Reading a nanobody's interface with an HNH endonuclease

Target, an HNH endonuclease from Phyllobacteriaceae (possibly one domain of it): MPETYAPKRRDYPLSNLNDGRRLVRIQCRYCKRLHNYFPDDLIQIFGDVDVDSLAHRMKCENGKDHGTLNVEAFSPTGREAVGLRIRRLIAIKINRVPIWRE

Starting binder, a nanobody: QVQLQESGGGLVEAGGSLRLSCLGSGLTDSFKAVGWFRQAPGKEREFVASIILRNGLTNYADSVKGRFTISRDNAKNTVYLQMSSLKPEDTAVYYCAGYRYNGDLVWGQGTQVTVSS

Computed backbone of the complex, before any changes:
């Protein structure tokens, strides 16, 4: 009897975080490297995807073999919000890769 | 080199209002967030309010919630603190502080706010 199993999916796109002015925190489970992001910067890179899908779309910059990243939406609060380091998208480089056939 | 300049301080009666301004050349491009802090004589500098410039997220100290509003005008490179229902205990030198994306903190020179009974 085949089991019907739908992977956990959140219908929670990145654009929804803007309503509460929430940010995305992404941390490597292995080396603990952590970055905070504006949702709109991530949308420029990946489109308006579900927040949790970032765990498999991104890899740790210290090593691709570090496994699945920890992804969290959060609201910075109080005094901590002013000191929070947030990554800033500067540019996206686009490479064109031709595909040929005869 | 002065990066941030506060203005708008002065003497005001209890119950009155003031608007402070924090201006910096390139403020919106240079800073992730701006905060307002205050220091009364003999006391430590305390947090008042903050705003993340890109998304407008605000935070307030409990002592000022509902009375103070922080706002920004990104086109003018200015952050404002609208202070209403002022009390004598709000008397202090008010400082704006700019938080750069790299973690550096820049302070303004300060502006005196005095609230009389």

The site on the target includes Arg21, Phe38, Asp41 and much of the stretch from Pro76 to Arg88. Numbering runs sequentially along each chain, without an antibody scheme. However plausible they look, all structures and binding effects here are computed, not measured.

Each candidate is compared with the parent, the best design up to that point. Mutations are always in the binder, whose binding loops are CDR1, CDR2 and CDR3.

Problem: Is R54L+N55S predicted to enhance binding?

Solution: No, it reduces predicted binding, and no reliable pose emerges. In the parent's CDR2, Arg54 packs against target Phe38 and forms a salt bridge with target Asp41, while the Asn55 backbone hydrogen-bonds to target Arg21. Leucine cannot pair with an acid, which may contribute.

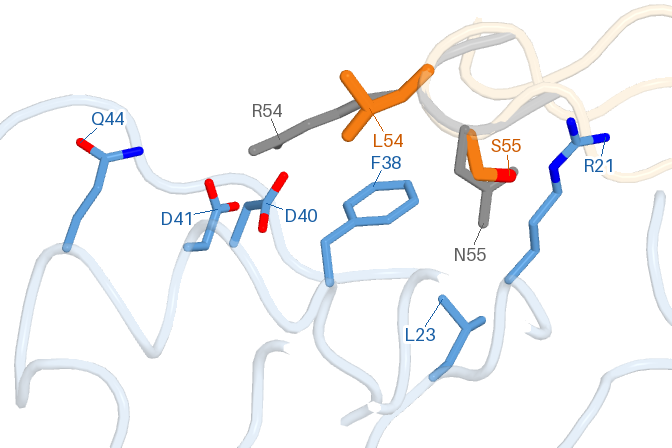
R54L+N55S overlaid on the parent's pose near target Arg21, Phe38 and Asp41, with old side chains gray, new ones orange and target residues blue. These views use one predicted model apiece and draw its polar contacts as dashes; the description keeps to bonds found in a majority of the models.

Problem: Does N59V+Y101Q hold onto the target as well as the parent?

Solution: No, it is expected to hold on less well, and its placement is uncertain. Asn59 in CDR2 lies against target Thr77 and Gly78, hydrogen-bonding to the latter's backbone, which a valine side chain cannot do. Glutamine also removes the CDR3 ring that rests on target Phe38 and Arg88. Either loss could matter.

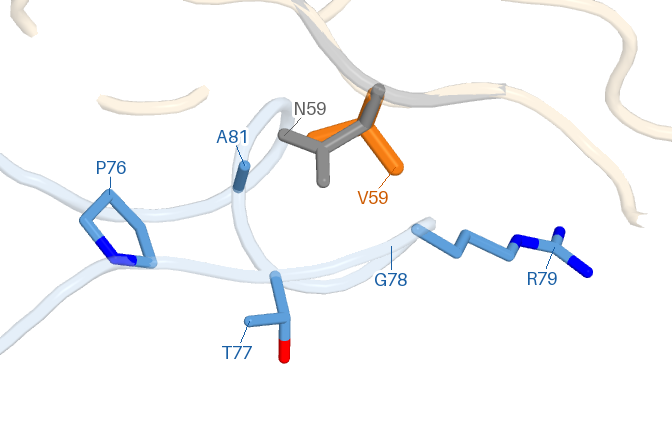
N59V overlaid on the parent's pose near target Thr77 and Gly78.

Problem: What happens to binding with V34K+Y101T?

Solution: Predicted binding weakens, with no convincing pose. Val34 in CDR1 has no lasting target contact, but this position usually faces the nanobody's core, where a charge is unwelcome. Threonine is probably too short to replace Tyr101 against target Phe38 and Arg88.

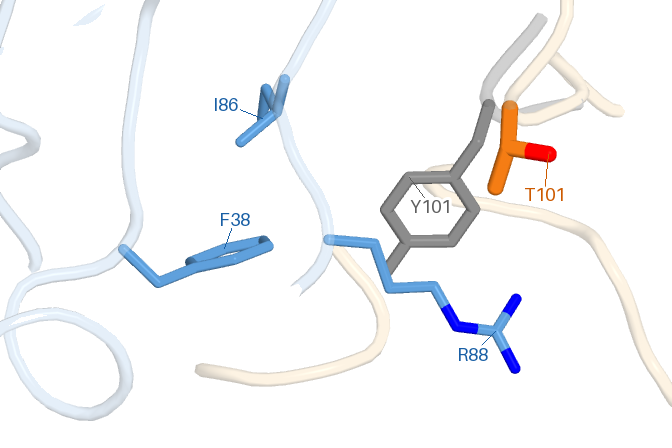
Y101T overlaid on the parent's pose near target Phe38 and Arg88.

Problem: Should G56K+Y101F bind worse than the parent?

Solution: Yes, it is predicted to be worse, and cannot be placed with confidence. The backbone of Gly56 in CDR2 hydrogen-bonds to target Arg21, so lysine brings a positive charge near another. Phenylalanine keeps the ring of Tyr101 but drops its hydroxyl. The two effects cannot be separated.

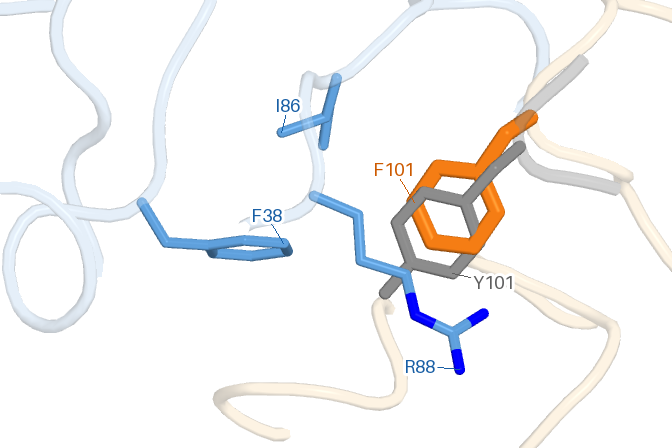
Y101F overlaid on the parent's pose near target Phe38 and Arg88.

Problem: Does V34Y+R54K enhance binding?

Solution: No, modelled binding falls and the pose is unresolved. Lysine preserves the charge that Arg54 offers target Asp41, whereas tyrosine may crowd the fold around Val34. The contacts alone do not explain the result.

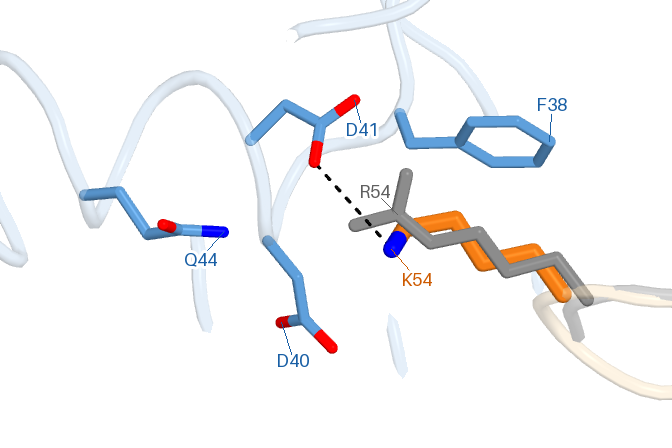
R54K near target Phe38 and Asp41.

Problem: Does I52A+Y101Q keep the parent's grip?

Solution: No, its predicted grip is looser, with no dependable pose. Ile52 in CDR2 and Tyr101 both pack against target Phe38. Trimming one and replacing the other's ring with an amide plausibly leaves that hydrophobic side chain poorly covered.

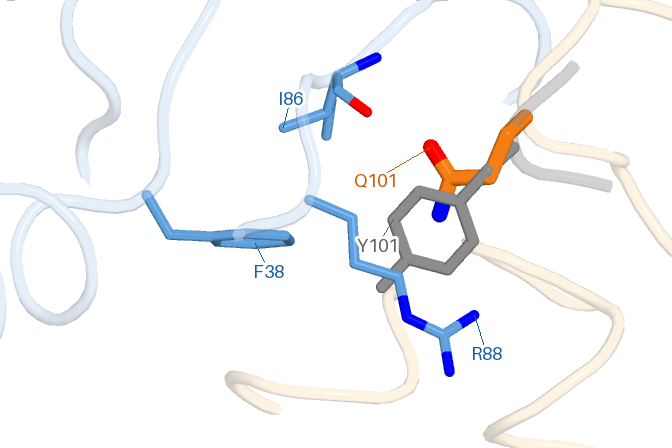
Y101Q overlaid on the parent's pose near target Phe38 and Arg88.

Problem: What happens if we go with K32A+Y99W?

Solution: Predicted binding improves, and this candidate becomes the parent. Lys32 in CDR1 hydrogen-bonds to the backbone of target Val82 and Leu84 and packs against Leu84 and Ile86; alanine merely grazes Ile86. Trp99 in CDR3 covers target Val82 and Gly83 as tyrosine does, but with a broader ring.

Elsewhere, framework Phe37 gains packing on target Val82, and Tyr101 gains a backbone-to-backbone hydrogen bond with target Ile86. Ser50 and Asn59 lose packing on target Val82 and Gly78, respectively. Perhaps the smaller alanine and larger tryptophan let this hydrophobic stretch seat better, though neither earns the credit alone.

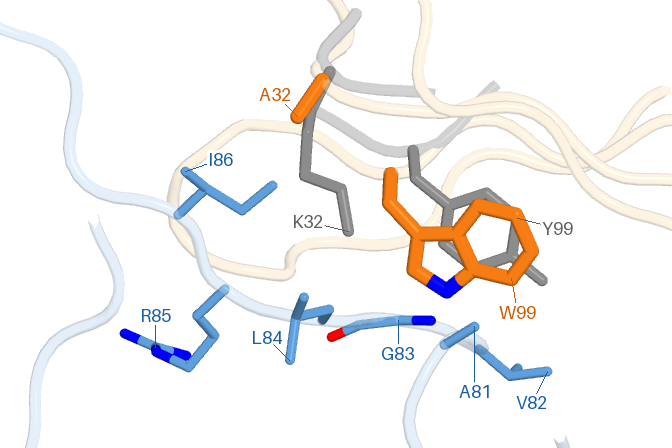
K32A+Y99W near target Val82, Gly83, Leu84 and Ile86.

Problem: Should R100D+L105P bind worse than the parent?

Solution: No, it is expected to bind better, and it becomes the parent. Neither CDR3 position has a steady target contact beforehand; afterwards Asp100 just brushes target Leu84, and Pro105 still has none. Framework Phe47 shifts its packing from target Val82 to Gly78, Ile52 gains target Pro76, and Asn59 regains target Gly78.

The benefit therefore seems indirect. Proline may stiffen the loop, and aspartate may suit the arginine-rich target better than another arginine.

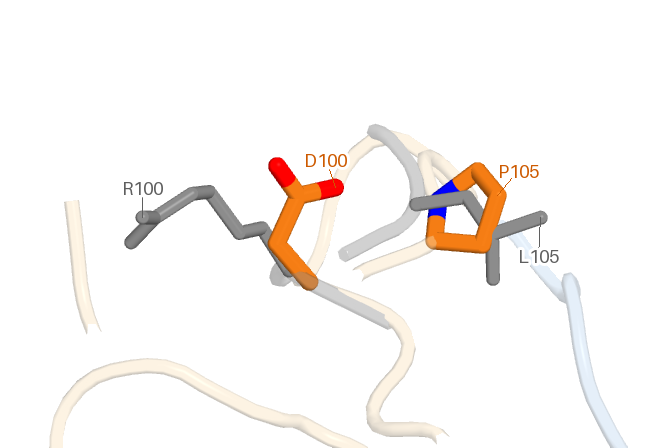
R100D+L105P, with no target residue close enough to be drawn.

Problem: Does N55H+L57K enhance binding?

Solution: No, predicted binding drops sharply and no trustworthy pose remains. In this parent, Asn55 packs on target Arg21 and hydrogen-bonds to its backbone, while Leu57 in CDR2 lies against target Arg21 and Pro76. Histidine changes the hydrogen-bonding geometry, and lysine puts a like charge beside the arginine; either could upset the fit.

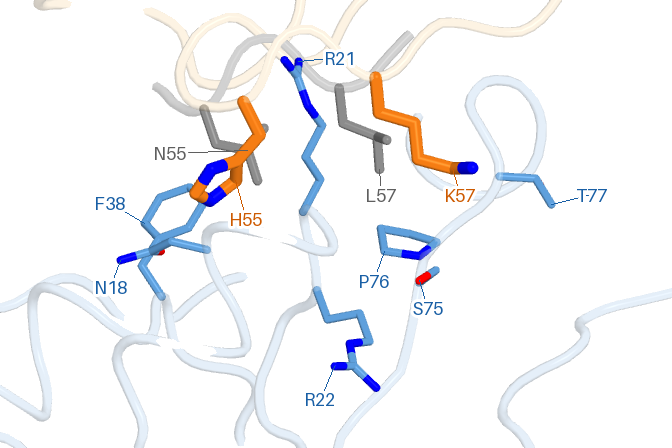
N55H+L57K near target Arg21 and Pro76.

Problem: Does A33F+N102Q hold on as well as the parent?

Solution: No, it holds on far less well in the prediction, without a clear pose. Ala33 in CDR1 only skims target Ala81 and Val82, and Asn102 in CDR3 skims target Arg85. Light contact need not mean spare room, and the phenyl ring may simply not fit.

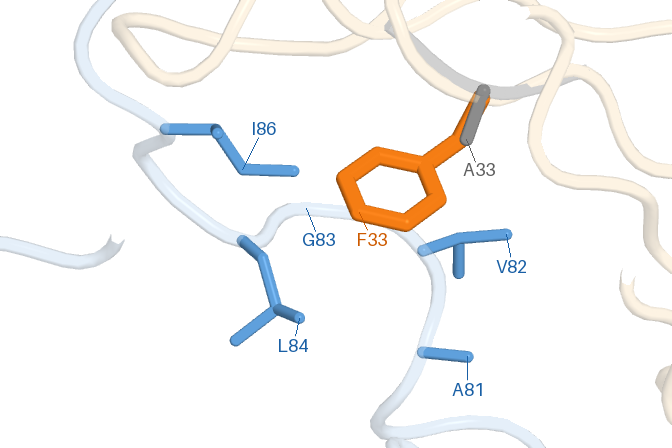
A33F overlaid on the parent's pose near target Ala81 and Val82.

Problem: What happens to binding with S50D+N102W?

Solution: It is computed to become much weaker, and the binder's position is uncertain. Ser50 in CDR2 lightly touches target Gly78, Ala81 and Val82, which offer aspartate no countercharge. Tryptophan also adds considerable bulk beside target Arg85. A buried charge or crowding could be responsible.

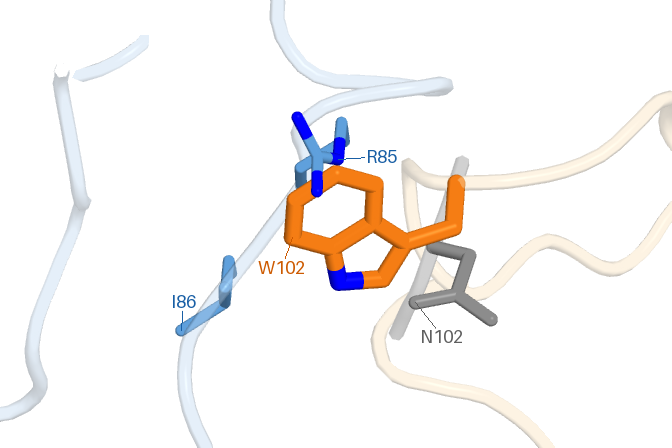
N102W overlaid on the parent's pose near target Arg85 and Ile86.

Problem: Should R54I+L57V bind worse than the parent?

Solution: Yes, far worse by prediction, with no credible pose. Isoleucine cannot form Arg54's salt bridge to target Asp41, and valine has less reach than Leu57 toward target Arg21 and Pro76. Staying hydrophobic at position 57 may not be enough.

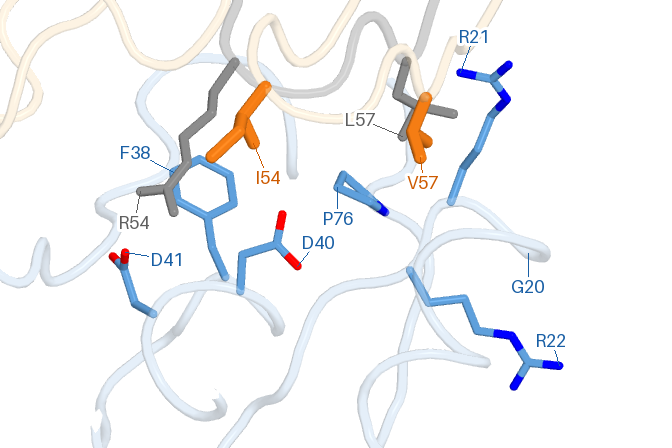
R54I+L57V near target Arg21, Phe38, Asp41 and Pro76.

Problem: Does N59Y+G103A enhance binding?

Solution: No, it greatly reduces expected binding and leaves the pose in doubt. Asn59 now hydrogen-bonds to the backbone of both target Pro76 and Gly78, an arrangement tyrosine is unlikely to copy. Gly103 in CDR3 grazes target Gly83, Leu84 and Arg85, where even a methyl group might intrude.

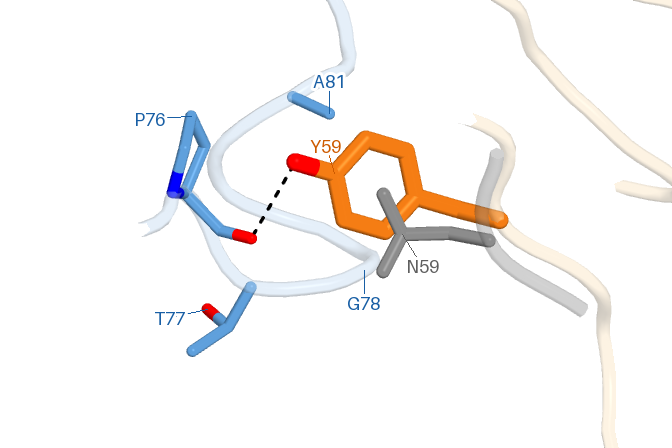
N59Y near target Pro76, Thr77 and Gly78.

Problem: Does N55R+W99Y hold on as well as the parent?

Solution: No, it is predicted to hold on less well, though it keeps a pose. Arg55 trades asparagine's contacts with target Arg21 for hydrogen bonds to the backbone of target Asn18 and Arg22, plus packing on Asn18 and Phe38. Tyr99 still covers target Val82 and Gly83, while Asn59 and Tyr101 gain packing on target Ala81 and Phe38, respectively. The new contacts apparently fail to offset leaving target Arg21, shrinking the ring at binder position 99, or both.

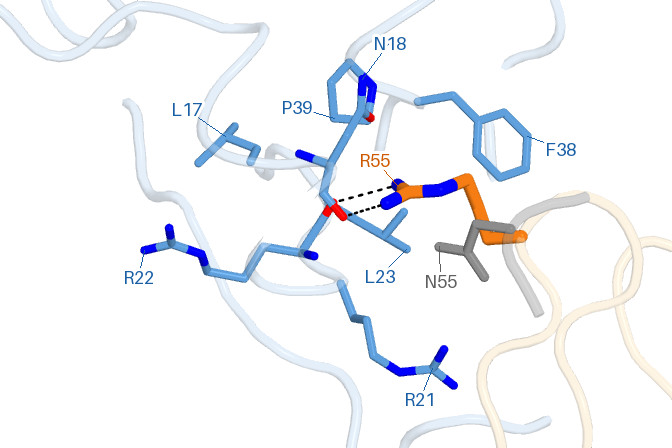
N55R near target Asn18, Arg21, Arg22 and Phe38.

Problem: What happens if we go with L57K+G103S?

Solution: Predicted binding gets much weaker, and no firm pose is found. Lysine again replaces the leucine that rests on target Arg21 and Pro76, and serine adds a side chain at Gly103. Both positions have now featured in repeated large losses, so either is suspect.

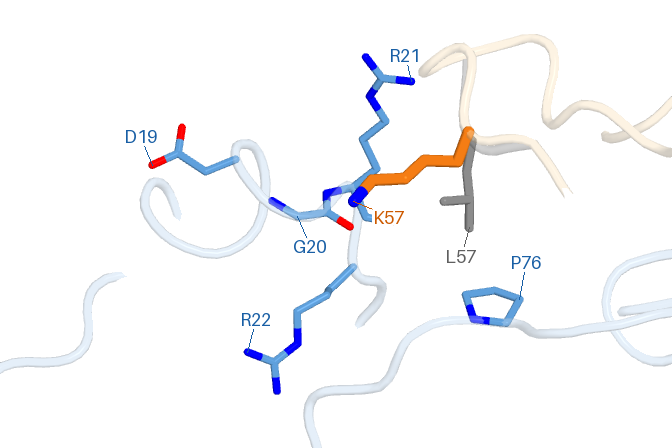
L57K overlaid on the parent's pose near target Arg21 and Pro76.

Problem: Should R54K+G56L bind worse than the parent?

Solution: Yes, it is modelled as worse, although the contacts at both positions survive. Lys54 keeps the packing on target Phe38 and the salt bridge to Asp41, and Leu56 keeps the backbone hydrogen bond to target Arg21. The contacts do not explain the decline; arginine's flat head group or glycine's backbone freedom may matter.

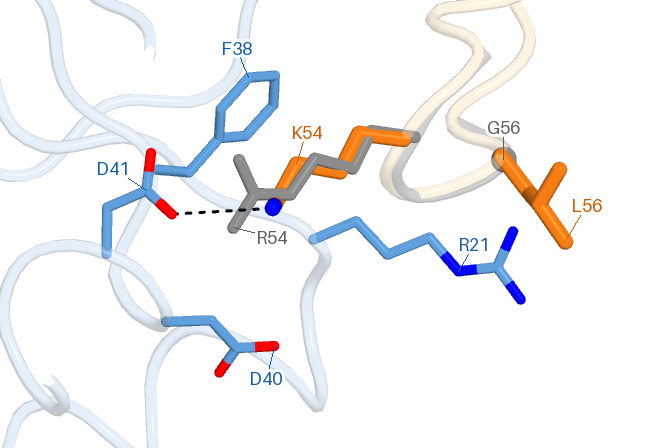
R54K+G56L near target Arg21, Phe38 and Asp41.

The best design overall carries K32A+Y99W+R100D+L105P. It is predicted to bind far better than the starting nanobody, with moderate confidence in its interface.

Final sequence: QVQLQESGGGLVEAGGSLRLSCLGSGLTDSFAAVGWFRQAPGKEREFVASIILRNGLTNYADSVKGRFTISRDNAKNTVYLQMSSLKPEDTAVYYCAGWDYNGDPVWGQGTQVTVSS

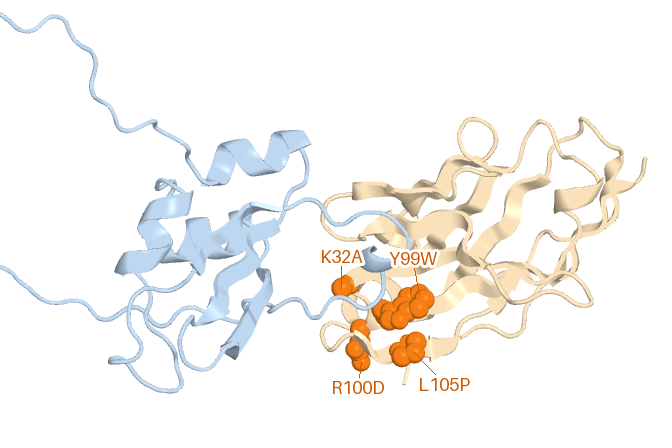
The final complex, with the target pale blue, the binder pale orange and side chains that differ from the start as orange spheres.

What does this target want from a binder? The predictions favor keeping CDR2 intact: hydrophobic Ile52 and Leu57 around target Phe38, Pro76 and Arg21, positive Arg54 at target Asp41, and compact Asn55, Gly56 and Asn59 for hydrogen bonds around target Arg21, Pro76 and Gly78.

Along target Gly78 to Arg88, they favor aromatic side chains, namely the binder's Phe37, Phe47, Trp99 and Tyr101. Backbone hydrogen bonds from Tyr101 to target Ile86 and from Asp29 to target Arg88 complete that edge. Ala32 is favored together with Trp99, and Asp100 together with Pro105.

The predictions argue against lysine at binder positions 56 and 57, losing the charge at 54, replacing Val34 or Tyr101, and enlarging Ala33, Ser50, Asn102 or Gly103. Because every mutation is tested with a partner, these preferences remain inferences about individual positions.